The target is a bacterial DUF4160 domain-containing protein.

Target sequence: MPTVKNISSPYRFFFYSFDCNEPMHVHVQRERMACKFWLEPIALSKNHGFTSKELNTIREIIYNNRNKIVEAWHEHCGEASRSEN

Starting nanobody, numbered sequentially along the chain: QVQLQESGGGLVQAGGSLKLSCTASGLTFSDYTMGWFRQIARKKREFVASIIVWNDYTNYLDSVKGRFIISRDDAKNTLYLQMNSLKPEDTAVYYCAAGSPDKEGYRPSEYDYWGQGTQVTVSS

Co-folded model of the target and the binder:
Amino acid sequence: MPTVKNISSPYRFFFYSFDCNEPMHVHVQRERMACKFWLEPIALSKNHGFTSKELNTIREIIYNNRNKIVEAWHEHCGEASRSEN
Amino acid sequence: QVQLQESGGGLVQAGGSLKLSCTASGLTFSDYTMGWFRQIARKKREFVASIIVWNDYTNYLDSVKGRFIISRDDAKNTLYLQMNSLKPEDTAVYYCAAGSPDKEGYRPSEYDYWGQGTQVTVSS
């Protein structure tokens, strides 16, 4: 799984291979907890196990790193859209 | 202590159906990427299906797509594999497995916990 680099732990920010047919989003994991946030606009899509406080923290991290995450999305999904080669 | 246990295997005629179940102690399946694999003796385990923490995100081996359905019942902490239109080539020991939620579940190396397996035999 491509992980978005240089964002502070304890959270992992990543994409699945099948994500590219959806609007831009990012998956976030800590231990067994996971969530999905849309990037345009930044909004919670799905949550598994995170508290509201943690989701607010994650939202702030995404907001502060949005350009980096969007760039990583395009790198991930640009490679996927080249699969015809 | 983590234990996974498959059930529902057996002998079935080609064209028939079986539903496999996997239950656990020590794990909450909704926290994990879950998968089904199959194996014929002395061969490597072959990916069959996986489901990530989002129940609407599933992956399948091409040869079973449209015939097999992976699902998870969070309330019962049970993983299922509905196997329809069975063929002799589906004969194998079927294993359930659990791995980190950030894995798509295609490879055995992505899984930390495995069941003991249940035999499925499809006769012509």

Nothing here is measured in a lab: every structure and every effect on binding is a computed prediction.

Y57->F, in the nanobody's CDR2, is predicted to weaken binding sharply. The tyrosine rests against target F18 and hydrogen bonds to target E22 and K36. Phenylalanine keeps the ring but lacks the hydroxyl, and the model can no longer place the nanobody reliably. The position may need a polar group on its ring.

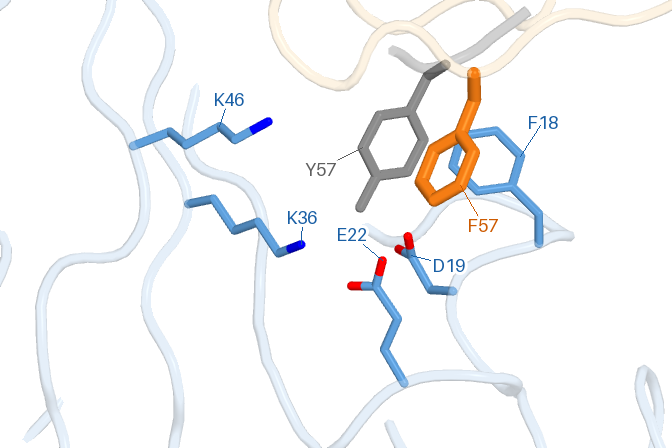
Y57->F beside target F18, E22 and K36, with the old side chain in gray, the new one in orange and target residues in blue. Throughout, dashed lines are the polar contacts of just the one model drawn; only those that persist from model to model count as bonds in the text.

D102->S, in CDR3, is predicted to strengthen binding. The aspartate lies against target R12, F14 and Q29 and forms a salt bridge with R12. Serine stays against F14 and hydrogen bonds to both R12 and Q29, so a small neutral donor and acceptor may fit better than a charge. CDR2 adjusts too: binder W54 gains contacts with target Y16, H27 and K46 while leaving N47, binder D56 loses its salt bridge to target K46, and binder Y57 loses its bond to target E22. This variant becomes the parent sequence.

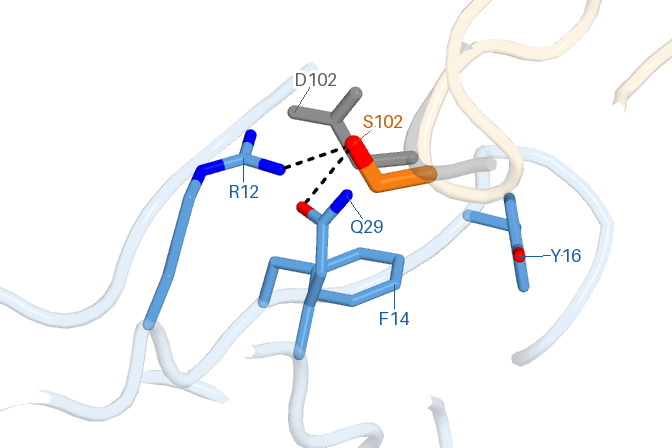
D102->S with target R12, F14, Y16 and Q29.

Pairing S30->K in CDR1 with E104->A in CDR3 is predicted to weaken binding greatly, and leaves no dependable model of the complex. In the parent sequence, the backbone of S30 bonds to target H48, while E104 lies along target M1, Y16, S17 and F18 and hydrogen bonds to S17. Alanine cannot reproduce the glutamate's bonds, which is a plausible cost, but the lysine may also contribute.

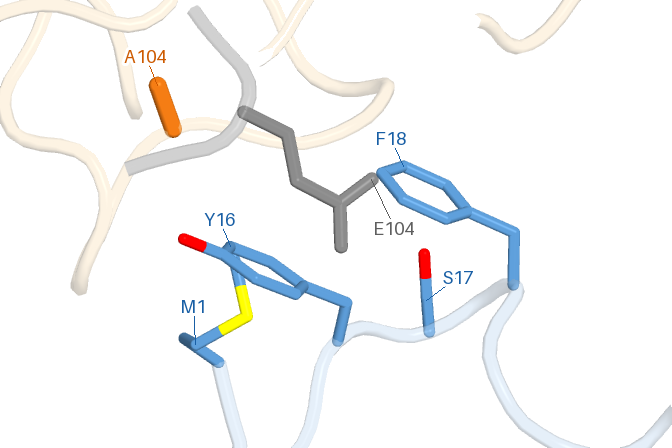
E104->A with target M1, Y16, S17 and F18.

With Y57->H in CDR2, the prediction is for stronger binding. Both rings sit against target F18, and by now the tyrosine has no steady hydrogen bond to give up, so the contacts do not explain the gain. Histidine, like tyrosine and unlike phenylalanine, is both aromatic and polar, which may suit this spot. H57 joins S102 in the parent sequence.

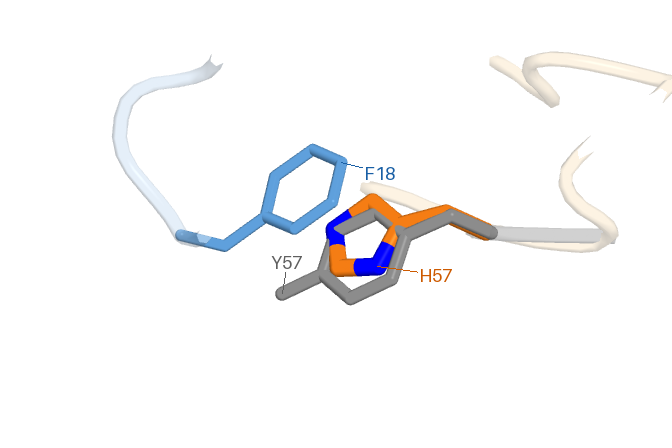
Y57->H next to target F18.

The CDR1 substitution Y32->V is predicted to weaken binding severely. The binder's tyrosine lies against the target's R32, and with valine the model finds no convincing arrangement. An aromatic ring offers arginine a broad face, which a short branched side chain probably cannot replace.

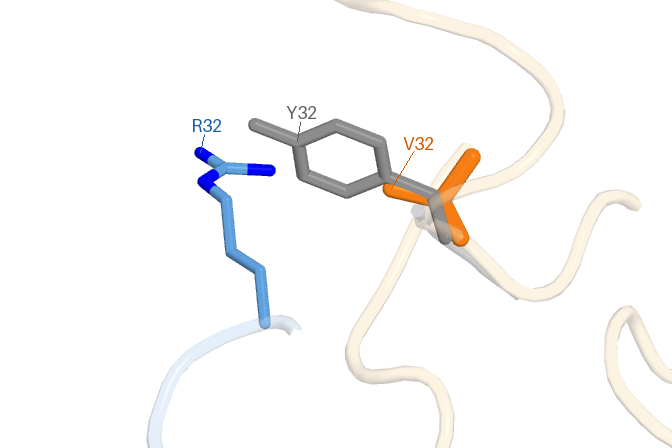
Binder Y32->V next to target R32.

Combining H57->Y in CDR2 with Y113->D in CDR3 is predicted to weaken binding. Position 57 keeps its contact with target F18, while the aspartate loses the marginal contact that Y113 has with target R32. Restoring tyrosine undoes an earlier gain and could account for the decline alone, so the effect of D113 remains unclear.

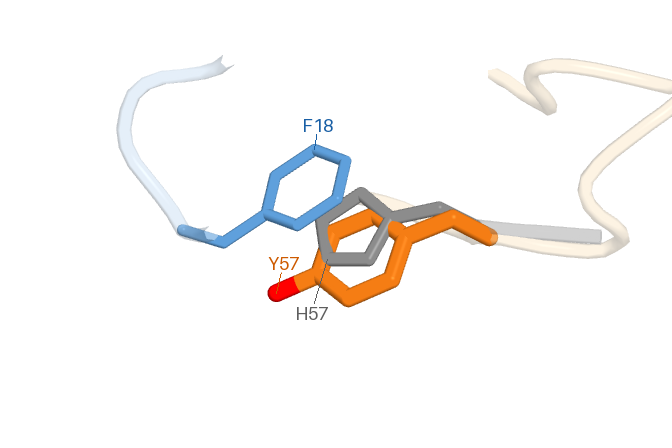
H57->Y next to target F18.

Y32->P, in CDR1, is expected to weaken binding substantially. The ring that meets target R32 is removed, and the nanobody has no reliable position on the target. Proline may also distort the loop, but since valine fares similarly, loss of the tyrosine is the simpler explanation.

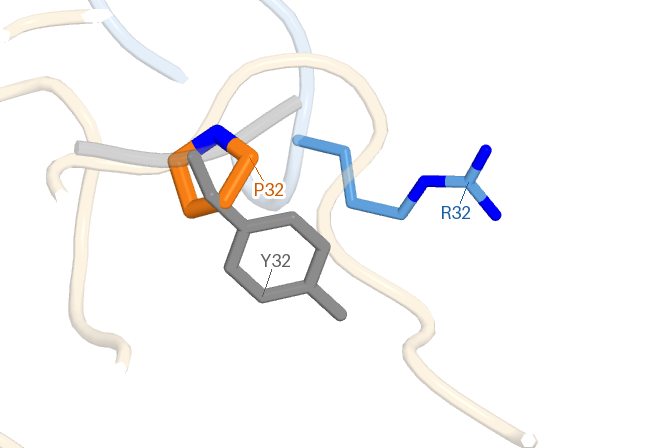
Binder Y32->P next to target R32.

Together, W54->Y and N55->E in CDR2 are predicted to weaken binding by a wide margin. W54 spreads over target H27, A34, C35, K46 and H48 and hydrogen bonds to Y16. Tyrosine keeps much of that footprint, but bonds to H27 in place of Y16. Where N55 only grazes the target, glutamate contacts target Y16 and H27 and forms salt bridges with K36 and K46, yet also approaches the acidic D19 and E22. Repulsion, the smaller ring at 54, or both may outweigh the new bonds.

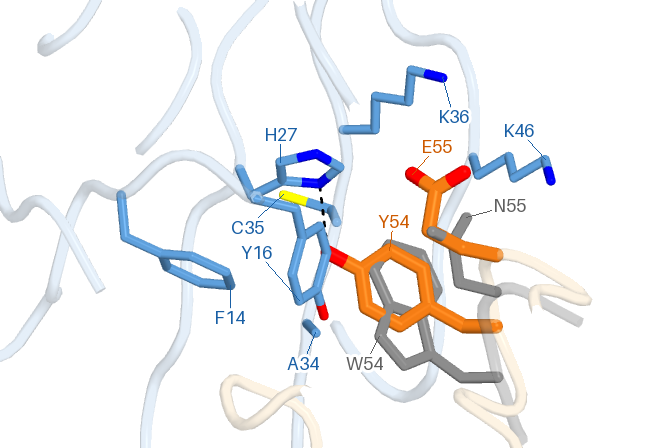
W54->Y and N55->E with target Y16, H27, A34, C35, K36 and K46.

A variant carrying D31->N in CDR1 and S102->T in CDR3 is predicted to bind much more weakly. Asparagine keeps the aspartate's contact with target R32 and its bond to H48, but removes a negative charge beside that arginine. Threonine still bonds to target R12 and touches F14 and Q29, but no longer bonds to Q29. Binder S100 also loses its bond to target Q29, and binder P101 its contact with target R32. Either the lost charge or the added methyl group could be responsible.

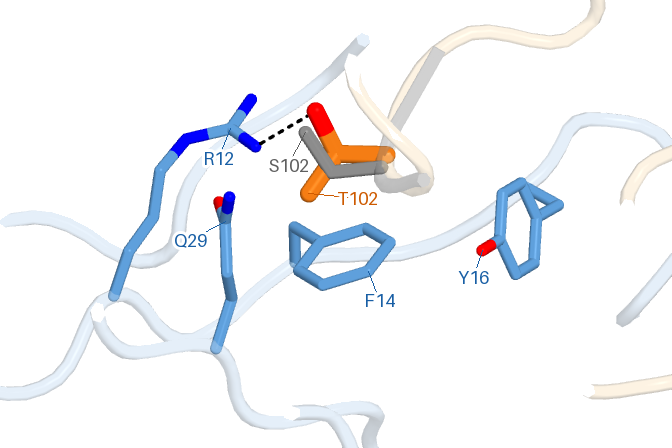
S102->T with target R12, F14, Y16 and Q29.

H57->I, in CDR2, is predicted to weaken binding markedly. Isoleucine touches target F18 just as histidine does, so the contacts give no clear cause. Taken with the phenylalanine result, it suggests that a purely hydrophobic side chain is a poor match here.

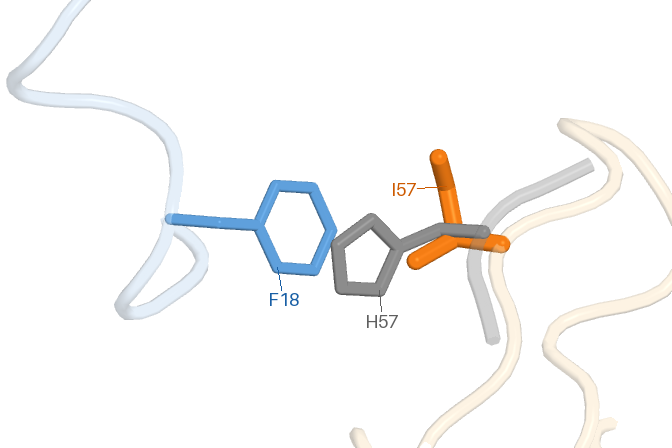
H57->I next to target F18.

For P101->E in CDR3, the model predicts much weaker binding and cannot settle on a complex. The proline rests against target R32, and its backbone hydrogen bonds to target Y16. Although an acid might seem a good partner for arginine, placing a charge so close to the target surface may cost more in lost hydration than it returns.

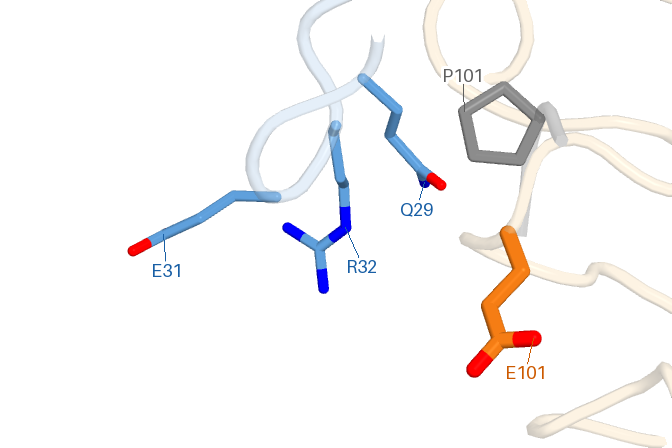
P101->E, overlaid on the parent sequence's pose, with target Q29, E31 and R32.

I52->V, in CDR2, is predicted to weaken binding drastically. Isoleucine nestles against target Y16 and F18, and shortening it by one carbon leaves the docking uncertain. A large effect from so small a change suggests a closely fitted hydrophobic contact.

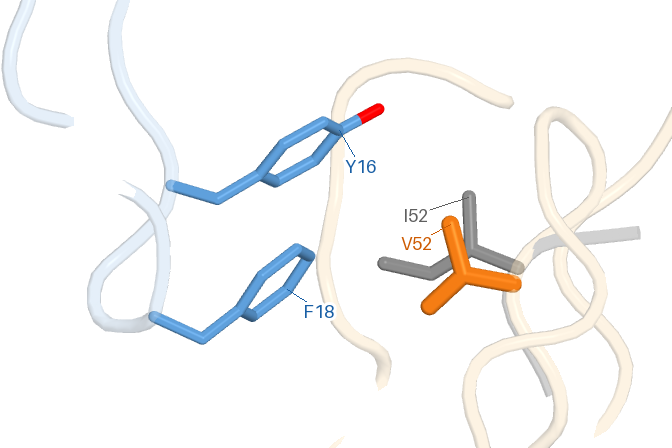
I52->V, overlaid on the parent sequence's pose, with target Y16 and F18.

N55->I in CDR2, together with P101->L in CDR3, is predicted to strengthen binding. Isoleucine replaces the asparagine's glancing contacts with firm ones to target Y16 and F18. Leucine keeps the backbone bond to target Y16 and trades proline's contact with R32 for contacts with Q29 and A34. Binder W54 loses its backbone bond to target K46, and binder K103 no longer sits near the like-charged target R12. Added hydrophobic contact is a likely reason for the gain, though neither substitution can be credited alone. Both enter the parent sequence.

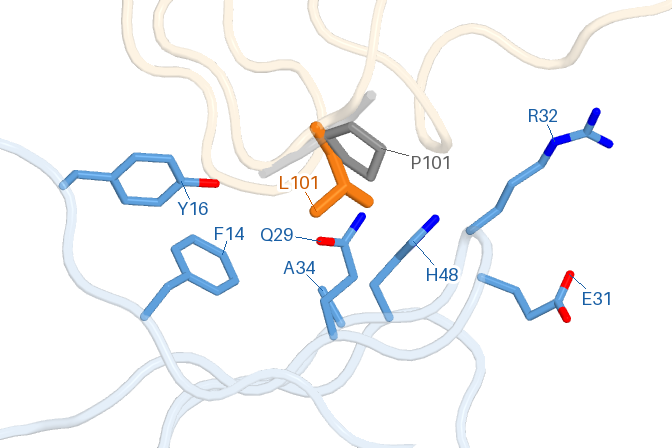
P101->L with target F14, Y16, Q29, R32 and A34.

A large predicted weakening of binding follows I52->Y in CDR2. Tyrosine still reaches target Y16 and F18, but binder W54 loses contact with target K46, and binder L101 with target Q29 and A34. The bulkier ring probably pushes neighboring parts of the interface apart.

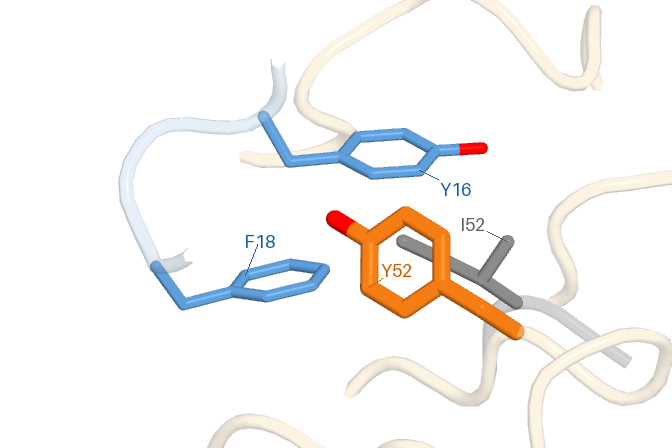
I52->Y with target Y16 and F18.

S102->N, in CDR3, leaves predicted binding about the same. Asparagine keeps the contact with target F14 and the bond to Q29, and sits closer against Q29, but drops the bond to R12. That bond therefore seems dispensable, while bonding to Q29 is shared by the two best-performing residues here. The parent sequence keeps serine.

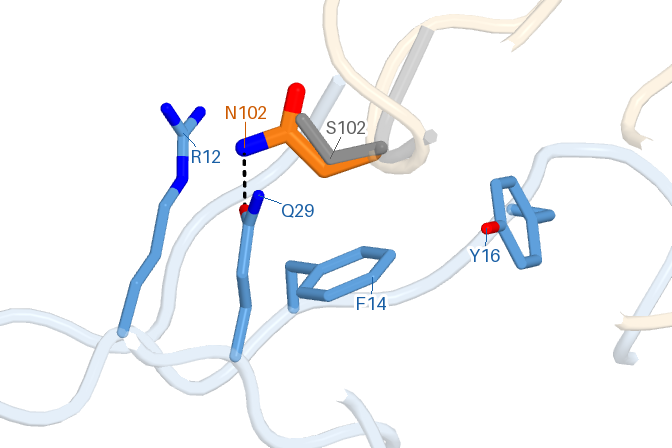
S102->N with target R12, F14, Y16 and Q29.

I55->L, in CDR2, makes no clear difference to predicted binding. Both isomers lie against target Y16 and F18, although with leucine, binder K103 again approaches target R12. This position appears tolerant of a change in branching, and isoleucine stays.

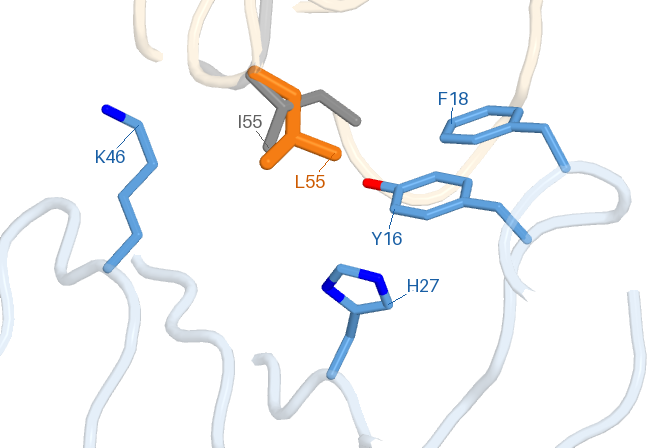
I55->L with target Y16, F18, H27 and K46.

The CDR3 pair L101->D and K103->I is predicted to weaken binding heavily, with no trustworthy placement of the nanobody. In the parent sequence, L101 contacts target Q29 and A34 and bonds to Y16 through its backbone, while K103 touches target M1. The result echoes glutamate at 101 and fits the idea that an acid is unwelcome there, but I103 could share the blame.

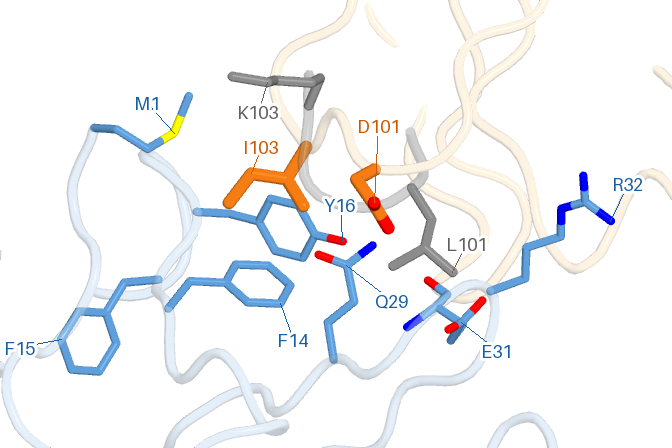
L101->D and K103->I, overlaid on the parent sequence's pose, with target M1, Y16 and Q29.

S30->F in CDR1 with I52->W in CDR2 is predicted to weaken binding considerably. Phenylalanine retains the backbone bond to target H48 and also leans against that residue, while tryptophan still meets target Y16 and F18. However, binder W54 loses target K46, and binder L101 loses target Q29 and A34, exactly as with tyrosine at 52. That points toward crowding by the tryptophan, although F30 is not tested alone.

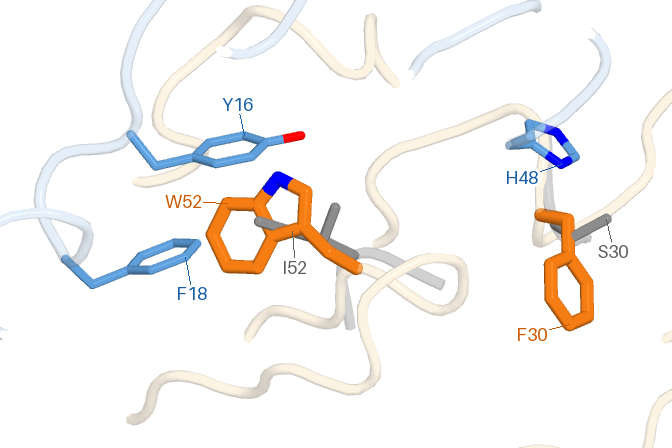
I52->W and S30->F with target Y16, F18 and H48.

The best design carries N55->I, Y57->H, P101->L and D102->S. It is predicted to bind much more strongly than the starting nanobody, through a confidently modelled interface.

Final sequence: QVQLQESGGGLVQAGGSLKLSCTASGLTFSDYTMGWFRQIARKKREFVASIIVWIDHTNYLDSVKGRFIISRDDAKNTLYLQMNSLKPEDTAVYYCAAGSLSKEGYRPSEYDYWGQGTQVTVSS

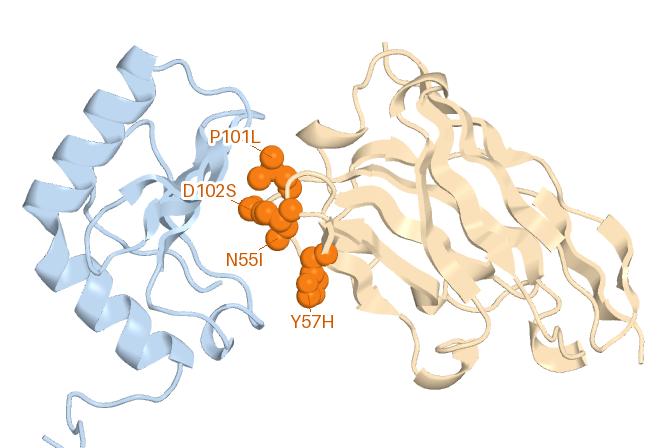
The final complex, with the target in pale blue, the binder in pale orange and the side chains that differ from the start as orange spheres.

The predictions favor a binder that covers target Y16 and F18 with well-fitted CDR2 side chains: isoleucine at 52, isoleucine or leucine at 55, and a polar ring, preferably histidine, at 57. Binder W54 spans the neighboring surface formed by target H27, A34, C35, K46 and H48. In CDR1, the predictions favor tyrosine at 32 against the target's R32, with D31 and the backbone of S30 bonding to target H48.

In CDR3, the favored pattern is a nonpolar residue at 101 whose backbone bonds to target Y16, with serine or asparagine at 102 bonding to target Q29. Binder S100 also bonds to Q29, and binder E104 to target S17. The evidence for keeping D31, W54 and E104, and for preferring I55 and L101, comes only from paired substitutions.

The predictions argue against shrinking or enlarging I52, replacing the ring at 32, using a purely hydrophobic residue at 57, or putting an acid at 101. Salt bridges alone are a poor guide on this surface, where the computed gains come with neutral side chains.